Substitutions in a minibinder against a gamma-glutamylcyclotransferase

The target is a glutathione-specific gamma-glutamylcyclotransferase from Alphaproteobacteria: MNNHISNNIISNWVFAYGSLMWRPNFKYSEMIPAVINGWQRDMCIISIHYRGTSSKPGLVSGLKPGGSCQGRAYKVSDKDLNDVVKYLDARELITNVYTPEYKEIVLKDNRIVKARVYISNVSHKHYVGNISENEKVNFLRQGIGSEGRSIEYLKNIIEQLSKLEIVDQGLIHLLQLCNKP

The starting binder has 73 residues: QSLFDLIDELEDMGPELAEAAREMKEILREAESGSGDPSESFFEISEIISDLMDEYGDDPEFLEFAREFREAF

The predicted pose of the binder on its target:
Amino acid sequence: MNNHISNNIISNWVFAYGSLMWRPNFKYSEMIPAVINGWQRDMCIISIHYRGTSSKPGLVSGLKPGGSCQGRAYKVSDKDLNDVVKYLDARELITNVYTPEYKEIVLKDNRIVKARVYISNVSHKHYVGNISENEKVNFLRQGIGSEGRSIEYLKNIIEQLSKLEIVDQGLIHLLQLCNKP
Amino acid sequence: QSLFDLIDELEDMGPELAEAAREMKEILREAESGSGDPSESFFEISEIISDLMDEYGDDPEFLEFAREFREAF
């Protein structure tokens, strides 16, 4: 039932919490900072090619239940909406680790809108949002994939968020743990 | 109609996509030989395609390939 709801286009808004914040690669008519409540950014998705291997997996980011997340909202014009959703679905759904949902977000100007967001598929075997911090540190330290180290991926996200004036305390804490002896 | 035939479409889309196609075929051959876990092999191939979207996501041929791949899996 949730898959049927997730496949319907019911809003012109897209919520970005990762690389789409600094590289959307789609047309939009409005961009504004926003917060989603009940979902938090985390290193909660296994990577076995990009930032790890099958034998030594690493982690990439996802949006998991709990907390809140500062991100960006993009409004897509009616004429572009179908193409943008087609692009985002192709980009985000290929691995099945994310699922599209429409969630309430609060825009910086206090508007409340529903936005398409690609949250973690918490039932997927490559979702690891509920493992301990020590286990996440082990994945991050071991993961080296085609695009480099999993720790460098985490570091880059923190740096890009900082350029957008977002301080993600959870990710910063996780990086500090990775750097301990 | 095979996954190999679908991946072959990438070989004519330039040297980077051709290299990705060769990598994907190697992963599939390992899964077919029984030396790898098929579900991990499909996940790995899916991750390769997802990573390529940053550079090739506005290329209509690549986007069509990705859609066909997703429908086949």
């Amino acid at each position: 039932m949730n898959n049927h709801i997730s496949n319907n286009i019911i809003s012109n808004w897209v919520f970005a919490y990762g690389s789409l914040m600094w590289r959307p690669n789609f047309k939009y008519s409005e961009m504004i900072p926003a917060v989603i409540n009940g979902w938090q950014r985390d290193m909660c998705i296994i990577s076995i090619h990009y930032r790890g291997t099958s034998s030594k997996p690493g982690l990439v980011s996802g949006l998991k239940p709990g907390g809140s997340c500062q991100g960006r909202a993009y409004k897509v014009s009616d004429k572009d909406l179908n193409d943008v959703v087609k692009y985002l679905d192709a980009r985000e759904l290929i691995t099945n680790v994310y699922t599209p949902e429409y969630k309430e977000i609060v825009l910086k100007d206090n508007r409340i809108v529903k936005a398409r967001v690609y949250i973690s598929n918490v039932s997927h075997k490559h979702y690891v949002g509920n493992i301990s911090e020590n286990e996440k540190v082990n994945f991050l330290r071991q993961g080296i994939g085609s695009e480099g180290r999993s720790i460098e991926y985490l570091k880059n996200i923190i740096e890009q968020l900082s350029k957008l004036e977002i301080v993600d305390q959870g990710l910063i804490h996780l990086l500090q743990l990775c750097n301990k002896p | 109609q095979s996954l190999f035939d679908l991946i072959d479409e990438l070989e004519d889309m330039g040297p980077e996509l051709a290299e990705a196609a060769r990598e994907m075929k190697e992963i599939l051959r390992e899964a077919e030989s029984g030396s790898g876990d098929p579900s991990e092999s499909f996940f790995e191939i899916s991750e390769i395609i997802s990573d390529l979207m940053d550079e090739y996501g506005d290329d209509p041929e690549f986007l069509e390939f990705a859609r066909e791949f997703r429908e086949a899996f």

The site combines nonpolar target residues, including Ile48, Ala90 and Ile94, with a loop carrying His49 and Tyr50 and the basic side chains of Arg23, Arg91 and Lys125. The binder meets it mainly through helix 3, with support from helices 2 and 4. Every structure and every verdict on binding here comes from computation, not measurement.

The first mutant has histidine in place of Phe43, lysine in place of Glu44 and tyrosine in place of Phe69. Phe43 rests against the target's Ile48, Thr95, Val97, His124 and His126, Glu44 hydrogen bonds to target His49, and Phe69 touches target Ile94. Predicted affinity decreases sharply, and no reliable binding pose emerges. Making two nonpolar contacts more polar may be costly, but the three effects cannot be separated.

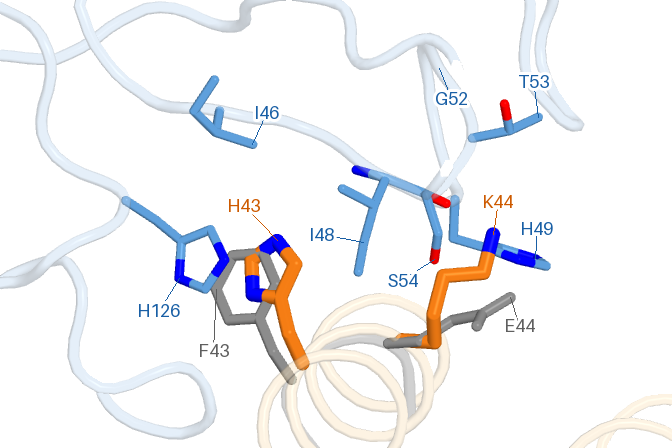
Histidine in place of Phe43 and lysine in place of Glu44, laid onto the earlier pose near target Ile48, His49 and His126, with old side chains gray, new ones orange and target residues blue. Throughout, dashed lines are the polar contacts of just the one model drawn; the discussion ignores those that don't recur across predictions.

Back on the starting design, tyrosine goes in place of Phe43, amid the same target residues. This is predicted to be helpful, and the mutant becomes the current lead. Tyr43 keeps the ring's packing and adds a hydrogen bond to the backbone of target Ile46. The gain probably comes from a hydroxyl that finds a partner without sacrificing the aromatic fit.

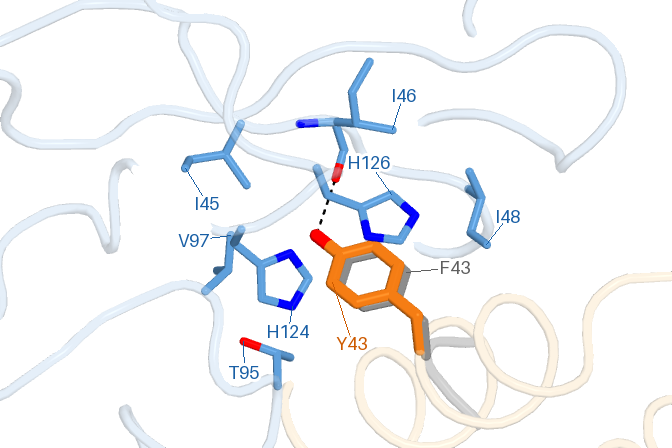
Tyrosine in place of Phe43, among target Ile46, Ile48, Thr95, Val97, His124 and His126.

Next come lysine in place of Leu3, which has no lasting target contact, and alanine in place of Met53, which lies against target Ala90 and Arg91. The pair is predicted to be harmless but is not kept. Ala53 still reaches both partners, and binder Asp54 gains a backbone hydrogen bond to target Asn25. Methionine's flexible chain apparently contributes little here.

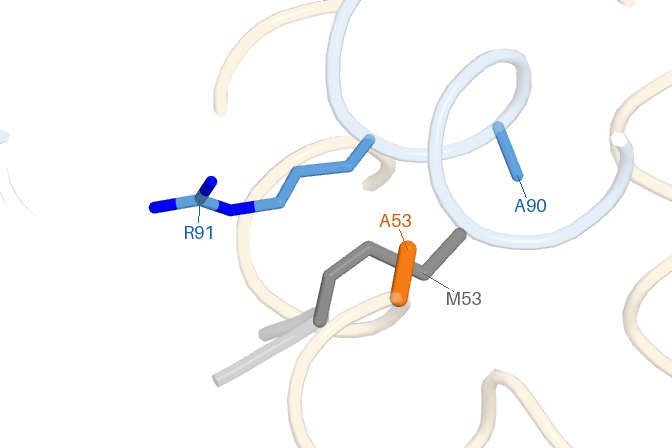
Alanine in place of Met53, beside target Ala90 and Arg91.

Another mutant puts phenylalanine in place of that same Met53 and histidine in place of Asp58, a loop residue with no regular target partner. Predicted affinity increases, and both join Tyr43 in the current lead. Phe53 covers target Ala90 and Arg91, while His58 leans on target Tyr87 and hydrogen bonds to the backbone of target Asn25. Either ring could be responsible, since both plausibly bury more surface.

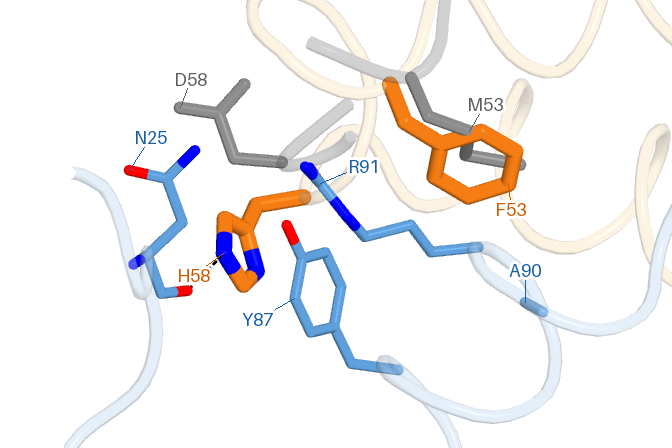
Phenylalanine in place of Met53 and histidine in place of Asp58, with target Asn25, Tyr87, Ala90 and Arg91.

Arginine in place of Glu23 is then combined with aspartate in place of Glu44 and histidine in place of Phe69. In the current lead, Glu23 hydrogen bonds to target His49, Glu44 touches target Ile48, and Phe69 meets target Ile94. The set is predicted to be very harmful, and the binder cannot be placed with confidence. As in the first mutant, Phe69 gives way to a more polar ring, which makes that change a suspect without proving it the cause.

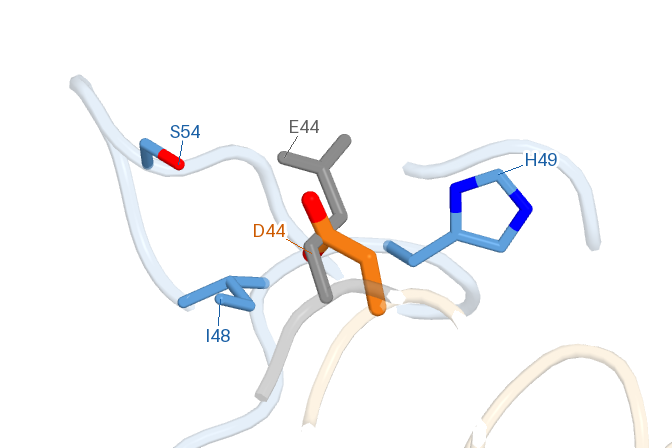
Aspartate in place of Glu44, near target Ile48, His49 and Ser54.

The following mutant carries arginine in place of Glu44 and asparagine in place of Glu47. Glu44 sits on target Ile48, while Glu47 hydrogen bonds to target Ser47 and the backbone of target Ile48 and His49. Predicted affinity holds about level, and the current lead stays. Asn47 only grazes target Tyr50 and Thr95, but Arg44 keeps its Ile48 contact and both packs against and hydrogen bonds to target His49. Gains at one position may offset losses at the other.

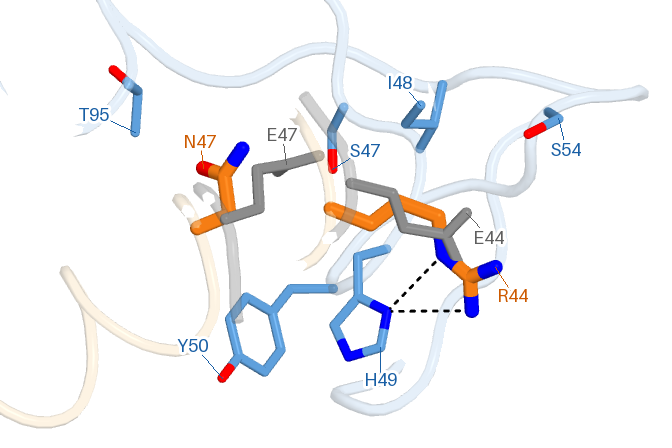
Asparagine in place of Glu47 and arginine in place of Glu44, with target Ser47, Ile48, His49 and Tyr50.

In helix 4, glycine goes in place of Leu63, which only brushes target Ala90. The result is a large decrease in predicted affinity. Gly63 has no stable target contact, the pose shifts, and binder Asp37 loses its salt bridge to target Lys125. Leucine's faint contact hardly explains so much. More likely, glycine destabilizes the helix or removes packing that holds the binder in shape.

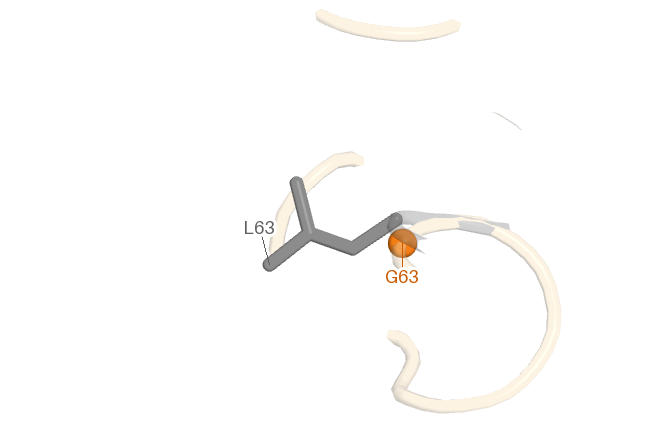
Glycine in place of Leu63, with the old binder laid onto the new pose.

The next substitutions are tyrosine in place of Glu40, methionine in place of Tyr43 and glutamate in place of Arg67. Glu40 forms a salt bridge with target Lys125 and a hydrogen bond with target His126, Tyr43 bonds to the target's Ile46 backbone, and Arg67 now has no consistent partner. Together they are predicted to be harmful. Tyr40 packs against target Ile48 instead of making polar contacts, and Met43 loses target Ile46 and His124. Glu67 gains a salt bridge to target Lys86, apparently too little to compensate.

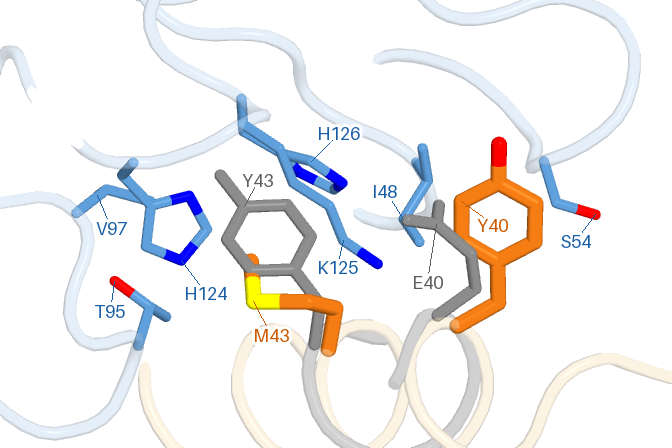
Methionine in place of Tyr43 and tyrosine in place of Glu40, near target Ile48, Thr95, His124, Lys125 and His126.

Lysine in place of the unengaged Arg67 is then tested alone. Predicted affinity is essentially unchanged, so arginine remains. Lys67 merely skims target Met1 and Asn2, and exchanging one positive side chain for another at the rim probably matters little.

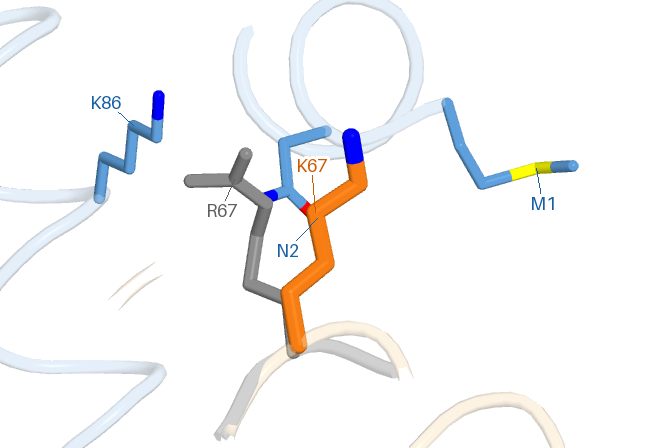
Lysine in place of Arg67, with target Met1, Asn2 and Lys86.

One residue earlier, tyrosine goes in place of Ala66, which lightly touches target Ile94. This substitution is predicted to be strongly harmful. Tyr66 packs against target Ala90 and Ile94 and hydrogen bonds to the Ala90 backbone, yet binder Phe69 loses target Ile94, binder Arg70 loses target Leu93, and binder Asp54 loses its salt bridge to target Arg23. The bulky ring seems to win its contacts by displacing established ones.

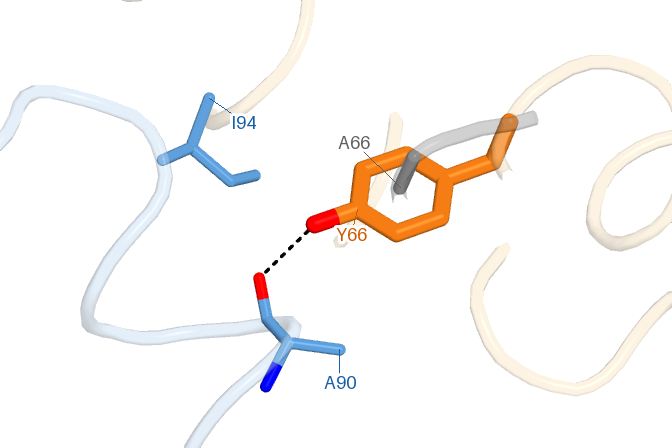
Tyrosine in place of Ala66, beside target Ala90 and Ile94.

A further mutant has alanine in place of Ser46, glutamine in place of Asp54 and aspartate in place of Gly57. Ser46 lies on target Ile94 and Thr95, Asp54 forms salt bridges with target Arg23 and Arg91, and Gly57 just reaches target Tyr87. The combination is predicted to be harmless, with no gain to carry forward. Ala46 preserves the packing, Gln54 hydrogen bonds to target Tyr50, and Asp57 pairs with target Arg23 while hydrogen bonding to target Asn25 and Tyr87. Relocating the negative charge may be a roughly even trade.

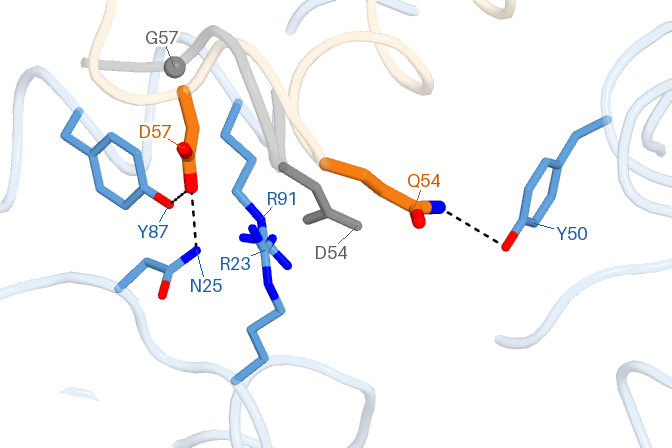
Aspartate in place of Gly57 and glutamine in place of Asp54, with target Arg23, Asn25, Tyr50, Tyr87 and Arg91.

Lysine in place of Glu23 comes next, with serine in place of Asp54 and tryptophan in place of Arg70. On the target, Glu23 bonds to His49, Asp54 pairs with both arginines, and Arg70 lies across Leu93 and Ile94. Predicted affinity decreases. Trp70 spreads onto target Ile5, Asp89 and Ala90 as well, but Lys23 loses contact and Ser54 scarcely reaches target Arg23. The extra packing probably cannot repay the lost polar bonds, and this time no new acid stands in for Asp54.

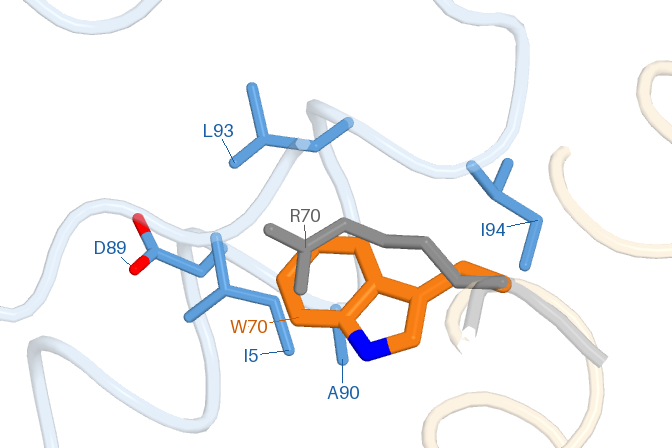
Tryptophan in place of Arg70, among target Ile5, Asp89, Ala90, Leu93 and Ile94.

Another combination puts alanine in place of Glu30, histidine in place of Asp51 and phenylalanine in place of Leu63. Glu30 has no persistent target contact, Asp51 touches target Tyr50 and sits near the like charge of target Glu147, and Leu63 brushes target Ala90. The trio is predicted to be helpful and enters the current lead. Ala30 stays out of contact, His51 keeps target Tyr50 and hydrogen bonds to target Glu147, and Phe63 settles against target Lys86, Tyr87 and Ala90. Relieved repulsion and fuller packing are both plausible causes, though neither is tested alone.

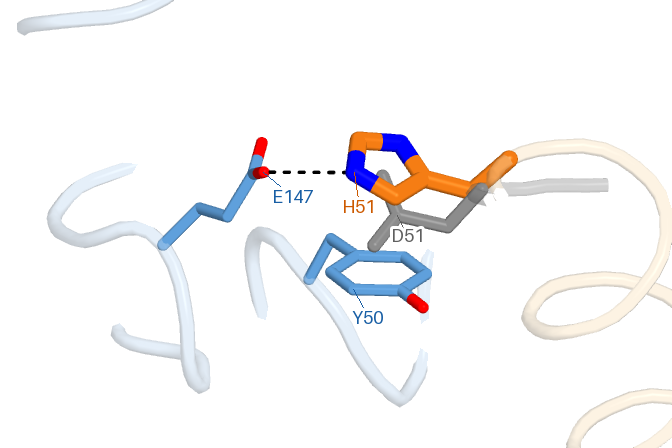
Histidine in place of Asp51, beside target Tyr50 and Glu147.

Tyrosine then goes in place of both Ser39, which hydrogen bonds to target Lys125, and Phe53, which now covers target Tyr87, Ala90 and Arg91. A decrease in predicted affinity follows. Tyr39 bonds to target His124 and rests on target Lys125 and His126, Tyr53 keeps the same partners, and binder Arg70 slips off target Ile94. These contacts do not clearly explain the loss, although a hydroxyl without a partner at position 53 could contribute.

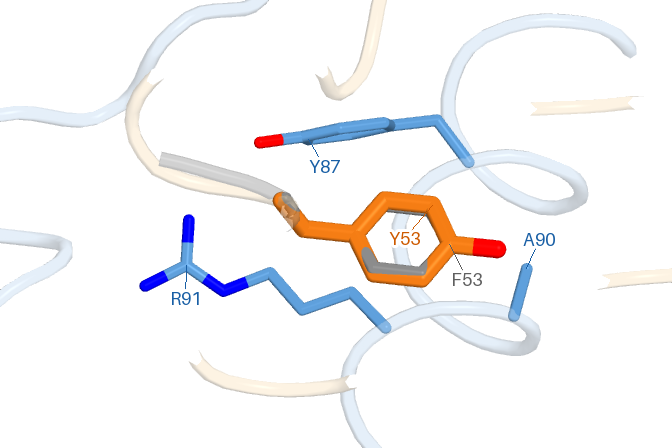
Tyrosine in place of Phe53, with target Tyr87, Ala90 and Arg91.

Glutamate in place of Ser39 alters the same hydrogen-bond partner of target Lys125. It is predicted to be harmless and is not adopted. Despite the opposite charges, Glu39 makes only glancing contact with that lysine, and the level outcome suggests that the serine's bond is dispensable.

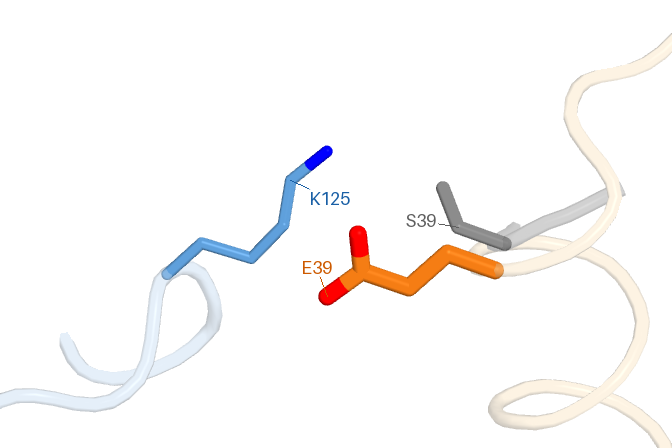
Glutamate in place of Ser39, near target Lys125.

The best design overall carries Ala30, Tyr43, His51, Phe53, His58 and Phe63. Its interface is modelled with confidence, and its predicted affinity is far higher than at the start.

Its sequence is: QSLFDLIDELEDMGPELAEAAREMKEILRAAESGSGDPSESFYEISEIISHLFDEYGHDPEFFEFAREFREAF

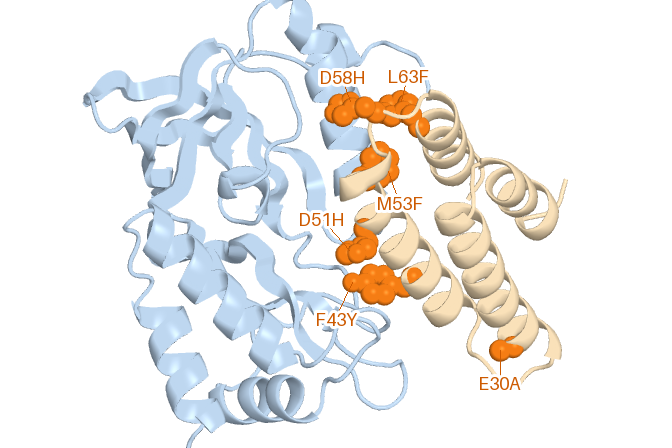
The whole final complex, with the target pale blue, the binder pale orange and the side chains that differ from the start as orange spheres.

For this target, the predictions favor aromatic packing backed by well-placed polar groups. The clearest case is tyrosine at binder position 43, packed against target Ile48 and His126 and bonded to the Ile46 backbone. On evidence from combined substitutions, they also favor phenylalanine at 53 and 63 and histidine at 58 around the target's Tyr87 helix, and a hydrogen-bond donor rather than an acid at 51, facing target Glu147.

The favored design keeps Phe69 on target Ile94, Glu23 by target His49, Glu40 by target Lys125 and an acid near the target's arginines. Its Glu47 bonds extensively to the target's His49 loop, although asparagine is tolerated there alongside Arg44. Binder positions 39, 46 and 67 allow some variation. The predictions argue most directly against glycine at 63 and a bulky ring at 66, and more tentatively against polar rings at 69 or giving up salt bridges for extra packing.